# Variants of a minibinder against lactoylglutathione lyase

Let us begin with the surface the binder covers. The target is lactoylglutathione lyase, and the site is formed by two of its helices and the adjoining loops. One helix presents arginine, aspartate and lysine, with a valine at its end. The other sets small residues, such as alanine, serine and glycine, among an isoleucine and more charged side chains.

The target sequence is: MRLLHTMIRVGDLQRSIDFYTKVLGMRLLRTSENPEYKYSLAFVGYSDESEGAVIELTYNWGTDSYEMGTAFGHLALGVDDVAATCDSIRGAGGKVTREAGPVKGGTTVIAFVEDPDGYKIELIENKHAGQGLGK

We start from this helical minibinder of 91 residues: QKKKTEEELKKEAKKHYKSYKGNAGAAFYLVLHDYLSNNYGFSNEDIFKFGGILYKGPKASKVKKKAAKKVLAKISKKDLEMLLRVKKLLQ

Every structure and every effect on binding here is computed, and none is measured. Each design is made from the best one so far, which we call the parent sequence, and is compared with it.

1. We first make two edits together in the binder's second helix, Gly25→Glu and Ala26→Pro. The old residues only graze the target around Ala92 and Gly93. Set against the parent sequence, this design has far inferior predicted binding. No reliable placement on the target emerges. Glutamate may need more room than glycine leaves, and proline may disturb the backbone, but we cannot separate the two effects. Neither edit is kept.

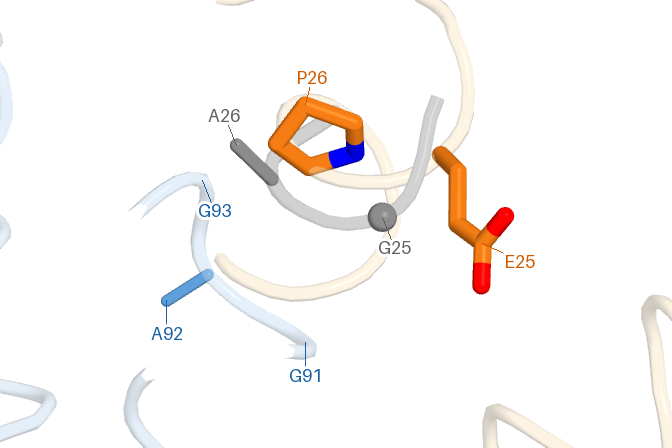
Binder edits Gly25→Glu and Ala26→Pro, with old side chains in gray, new ones in orange, and target Gly91, Ala92 and Gly93 in blue. Only one of the repeated predictions is pictured each time, with dashes for its possible hydrogen bonds; a bond that most other predictions lack is treated as absent in the text.

2. This design pairs Tyr20→Glu with Asn44→Val. Binder Tyr20, in the first helix, rests against target Arg15 and hydrogen-bonds to Asp18, while binder Asn44, in the third, lies against target Lys22. Given these edits, predicted binding drops sharply. The binder's position becomes uncertain. Glutamate would plausibly be repelled by target Asp18, although the valine may share the blame, and we keep neither.

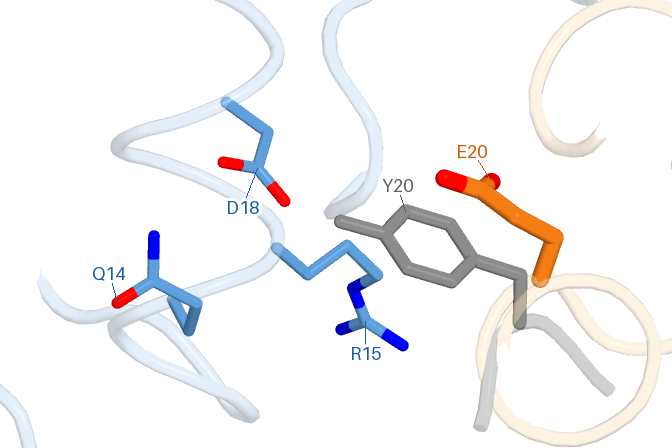
Binder edit Tyr20→Glu, laid onto the earlier design's pose, with target Gln14, Arg15 and Asp18.

3. Now consider Phe48→Tyr, in the third helix. The phenylalanine sits among target Val23, Thr85, Ser88 and Ile89, and its backbone hydrogen-bonds to Ser88. When this edit is modeled, the complex is strongly destabilized. There is no trustworthy arrangement to inspect, but tyrosine adds only a hydroxyl, which suggests a snug pocket with no room or partner for that group. Phe48 stays.

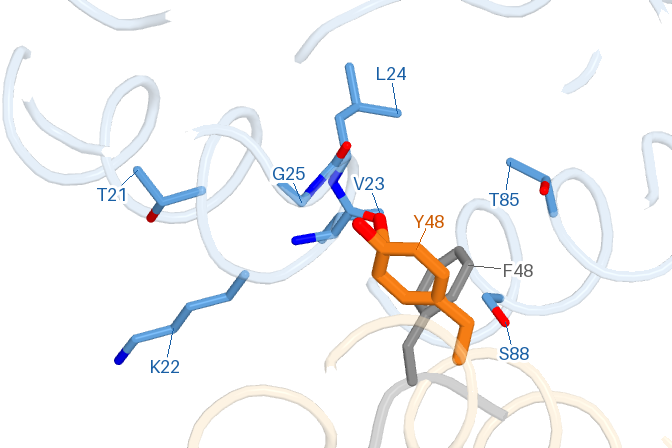
Binder edit Phe48→Tyr, with target residues including Val23, Thr85 and Ser88.

4. The edit Tyr29→Lys falls in the second helix. The tyrosine hydrogen-bonds to the backbone of target Lys22 and leans on Val23 and Ala92, spanning both target helices. The edit likely makes this a much looser binder than the parent sequence. Its contacts cannot be assigned, but a flexible, charged chain is presumably a poor substitute for a ring on these nonpolar residues. We retain Tyr29.

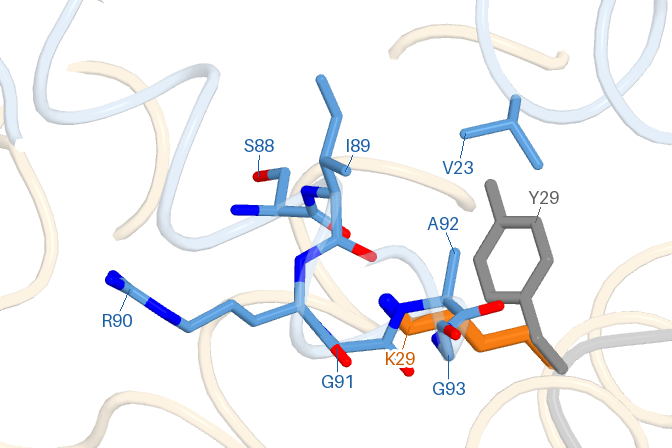
Binder edit Tyr29→Lys, superimposed on the earlier design's pose, with target residues including Val23, Ile89 and Ala92.

5. Here His33→Phe comes with Phe48→Glu. Binder His33, in the second helix, touches target Lys22, and binder Phe48 fills the pocket by target Val23 and Ile89. Compared with the parent sequence, the variant is computed to bind far less well. No dependable complex results. Burying a carboxylate in that pocket should be costly, though the edit at 33 could also contribute. Both are set aside.

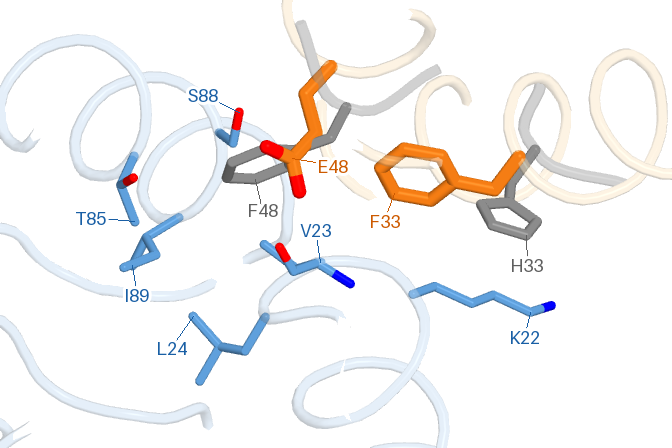
Binder edits His33→Phe and Phe48→Glu, with target residues including Lys22, Val23 and Ile89.

6. With Asn44→Asp, we turn the amide that lies against target Lys22 into an acid of similar shape. Predicted binding drops. The aspartate only brushes target Thr21 and Lys22, and makes no salt bridge with the lysine. Perhaps the charge loses some of its surrounding water without gaining a partner. The parent sequence is unchanged.

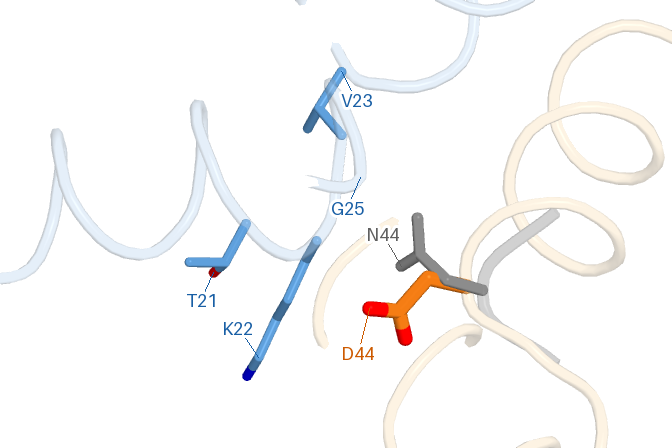
Binder edit Asn44→Asp, with target Thr21, Lys22, Val23 and Gly25.

7. We move to the fourth helix for Lys64→Arg, where the lysine forms a salt bridge with target Asp87. In the model, the stability of the complex is essentially unaffected. Arginine settles against target Ala84 and does not make the bridge. Either that bridge is worth little or the new contact makes up for it. We continue with lysine.

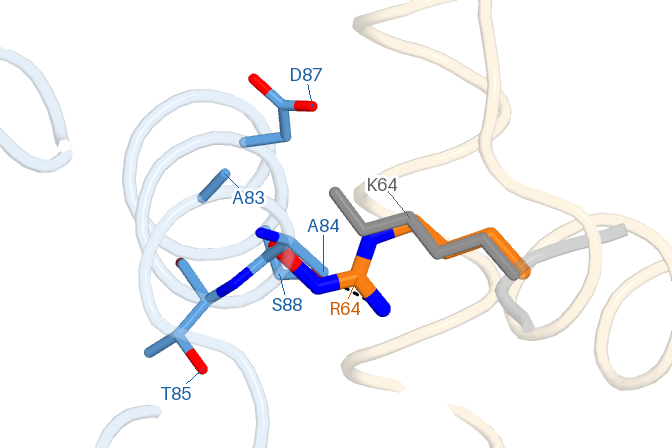
Binder edit Lys64→Arg, with target residues including Ala84, Asp87 and Ser88.

8. This design combines Tyr29→Asn and Lys56→His. The tyrosine contacts target Lys22, Val23 and Ala92, and the lysine, in the third helix, forms a salt bridge with target Asp87. Together the edits are expected to make a far looser binder. It cannot be placed with confidence. The result fits a need for the ring at 29, as in design 4, but losing the charge at 56 may matter too. Neither edit goes forward.

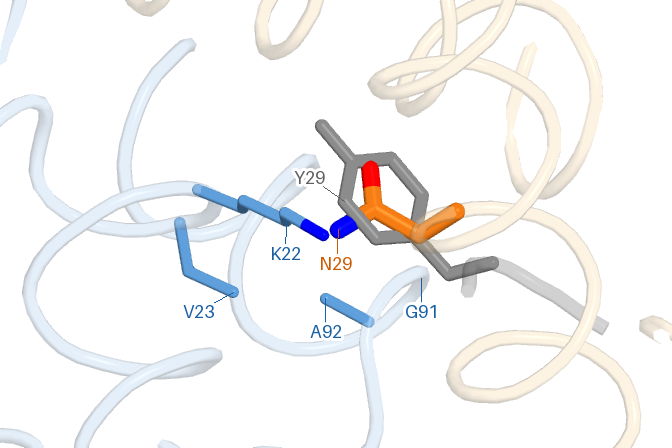
Binder edit Tyr29→Asn, with target Lys22, Val23, Gly91 and Ala92.

9. Next come the neighboring edits Tyr20→Asp and Lys21→Ile. The tyrosine engages target Arg15 and Asp18, while the lysine, in a loop, holds its positive charge near that same arginine. Against the parent sequence, predicted binding is far inferior, and the bound arrangement is unresolved. Any relief of repulsion at 21 may be outweighed by trading a ring for an acid near target Asp18, though neither edit is tested alone. We discard both.

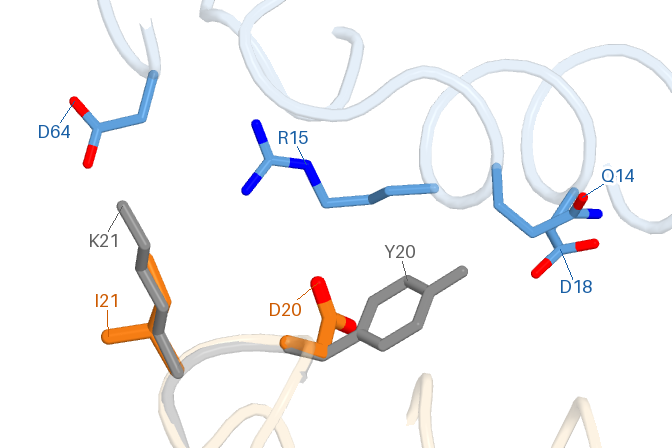
Binder edits Tyr20→Asp and Lys21→Ile, laid onto the earlier design's pose, with target Gln14, Arg15, Asp18 and Asp64.

10. The edit His33→Glu replaces the ring beside target Lys22 with an acid. With this edit, computed binding falls steeply. We might have expected a salt bridge, but we get no credible complex, so contacts cannot explain the result. One possibility is that the ring's fit against the lysine matters more than an opposite charge. His33 remains.

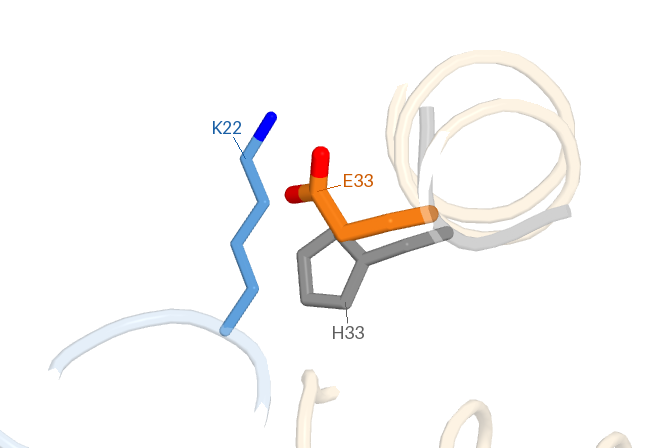
Binder edit His33→Glu, overlaid on the earlier design's pose, with target Lys22.

11. Now take Lys49→Phe, in the third helix, where the lysine makes only glancing contact with target Ser88. When the edit is modeled, the complex is greatly stabilized. The new ring lies on target Ala84. Elsewhere, binder Ala26 gains a backbone-to-backbone hydrogen bond with target Ala92, and target Asp81 gains a hydrogen bond from binder Ser61 and contact with binder Val63. Covering the alanine with a nonpolar ring probably helps seat the whole binder. This design becomes the parent sequence.

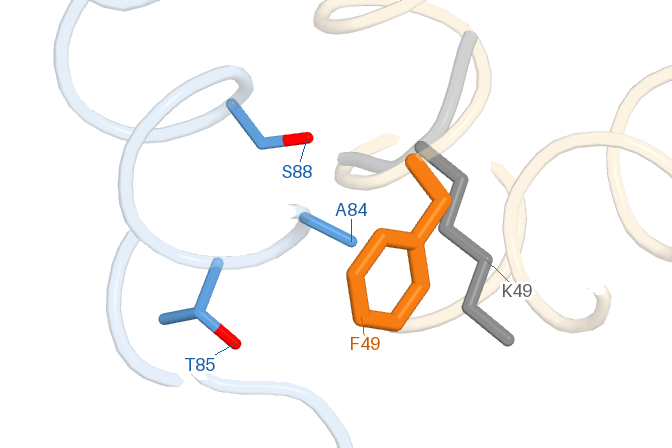
Binder edit Lys49→Phe, with target Ala84, Thr85 and Ser88.

12. Farther along that helix we make Tyr55→Lys. The tyrosine lies across target Arg90 and Gly91. The edit likely leaves the binder much looser than the parent sequence. Lysine still reaches both residues, but it brings a positive charge close to the arginine. The salt bridge from binder Lys56 to target Asp87 disappears, as does the hydrogen bond from binder Ser61 to target Asp81. Repulsion is the probable cause, and we keep Tyr55.

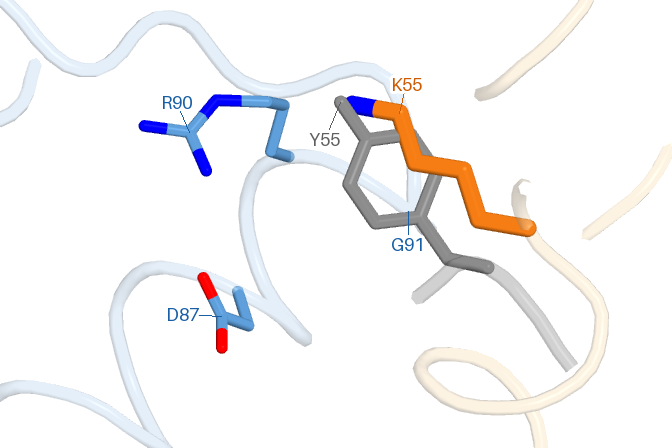
Binder edit Tyr55→Lys, with target Asp87, Arg90 and Gly91.

13. The edit Asn23→Leu lies in the loop between the binder's first two helices. The asparagine touches target Gly93 and hydrogen-bonds to its backbone. Set beside the parent sequence, this variant has far poorer predicted binding. It finds no well-defined position. Leucine is roughly similar in size but its side chain cannot form that hydrogen bond, which suggests that the bond anchors the loop. Asn23 stays.

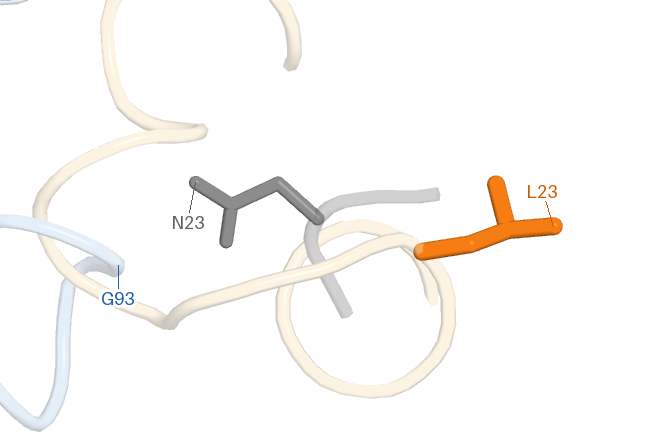
Binder edit Asn23→Leu, laid onto the earlier design's pose, with target Gly93.

14. We return to the fourth helix with Lys64→His. In the current parent sequence, the lysine touches target Ala84 and forms a salt bridge with Asp87. Given histidine, predicted binding rises. The ring fits against both residues and hydrogen-bonds to target Ser88 and the backbone of Ala84. Binder Tyr20 shifts its hydrogen bond from target Asp18 to the backbone of Arg15, binder Ala26 loses its bond to target Ala92, and binder Tyr29 loses its packing against target Lys22. A compact, hydrogen-bonding ring appears to suit this spot better than a long cation. We carry His64 forward.

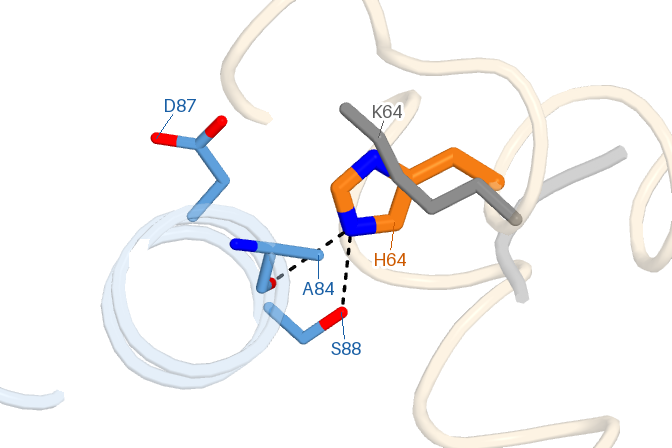
Binder edit Lys64→His, with target Ala84, Asp87 and Ser88.

15. This design joins Phe42→Ile, in a loop, with Ile53→Phe, in the third helix. Neither old residue has a consistent contact with the target. With both edits modeled, the complex is stabilized. The new residues make no lasting contact either. Binder Tyr29 regains its packing against target Lys22, and binder Tyr55 trades contact with target Asp87 for firmer contact with Gly91. Repacking within the binder may be responsible, but the contacts do not establish this, and neither edit can be credited alone. Both enter the parent sequence.

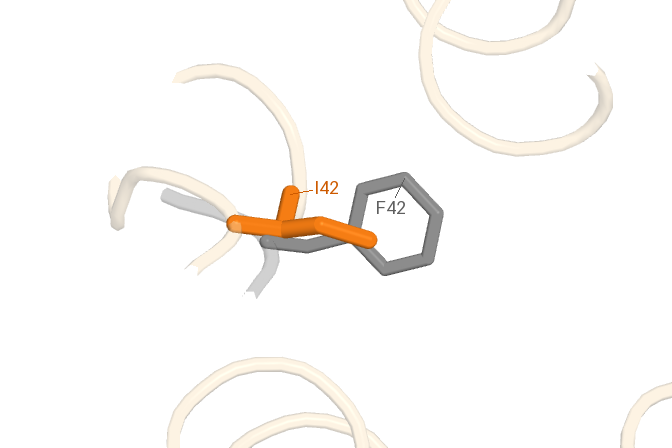
Binder edit Phe42→Ile, with no target residue near enough to be drawn.

16. With Asn44→Ala, we shorten a side chain that now hydrogen-bonds to the backbone of target Thr21 and rests against Lys22. The binder is predicted to be neither appreciably tighter nor looser. Alanine holds no persistent contact, so the asparagine's interactions seem dispensable. This suggests that aspartate's penalty in design 6 comes from its charge. We stay with Asn44.

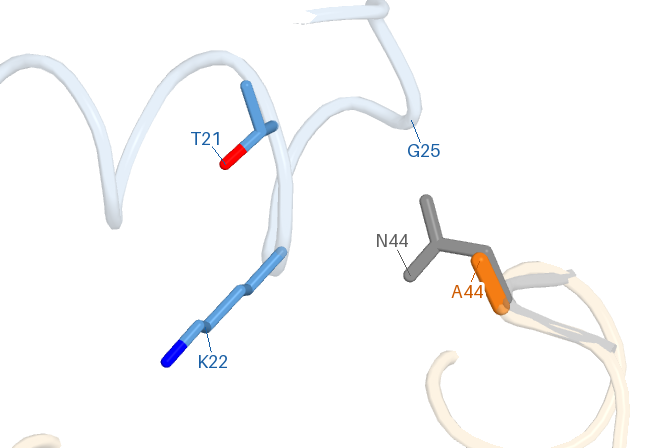
Binder edit Asn44→Ala, with target Thr21, Lys22 and Gly25.

17. The edit Tyr55→His changes the ring that covers target Arg90 and Gly91. Set against the parent sequence, its computed binding is about the same. Histidine preserves both contacts. Taken with design 12, this suggests that either ring will serve, since neither is likely to bring a full positive charge to the arginine. The parent sequence keeps Tyr55.

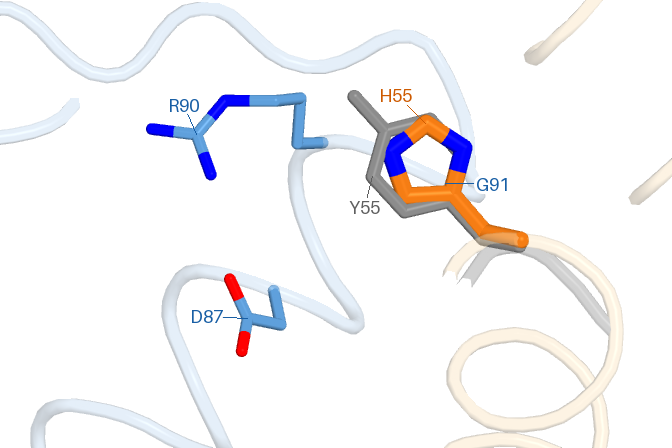
Binder edit Tyr55→His, with target Asp87, Arg90 and Gly91.

The best of the series is design 15, which carries Phe42→Ile, Lys49→Phe, Ile53→Phe and Lys64→His. It is predicted to bind far better than the starting design, and its interface is modeled with confidence.

Its sequence is: QKKKTEEELKKEAKKHYKSYKGNAGAAFYLVLHDYLSNNYGISNEDIFFFGGFLYKGPKASKVHKKAAKKVLAKISKKDLEMLLRVKKLLQ

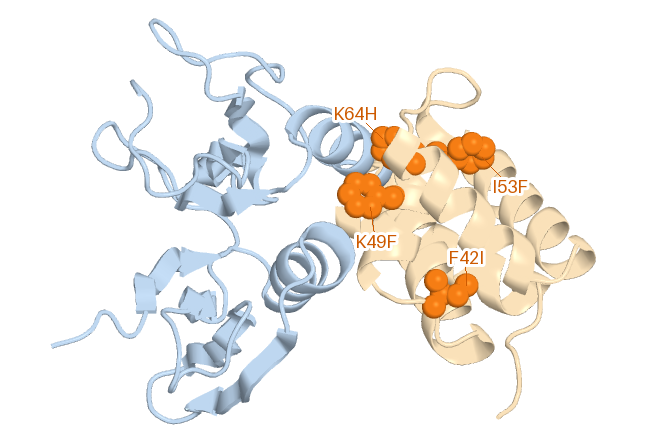
The whole final complex, with the target in pale blue, the binder in pale orange, and side chains that differ from the start as orange spheres.

So what does this target want from a binder? At the center, the predictions favor aromatic rings that span the two target helices: binder Phe48 between target Val23 and Ile89, and binder Tyr29 across target Val23 and Ala92. Around target Ala84, they favor a nonpolar ring at binder position 49 and a hydrogen-bonding histidine at 64. They also favor a neutral ring at 55 over target Arg90, an amide at 23 for the backbone of target Gly93, and histidine over glutamate at 33 beside target Lys22.

Binder Tyr20 and Lys56 look worth keeping, although they change only alongside other edits. Position 44 accepts asparagine or alanine, and Ile42 with Phe53 is favored as a pair, without steady contact with the target.

The predictions disfavor a hydroxyl on the ring at binder position 48, lysine at 29 or 55, leucine at 23, and acids at 33, 44 and probably 20 and 48. They also disfavor replacing the small residues at 25 and 26 with glutamate and proline together. On this surface, close fit and well-placed hydrogen bonds appear to count for more than simply setting an opposite charge beside a charged target residue.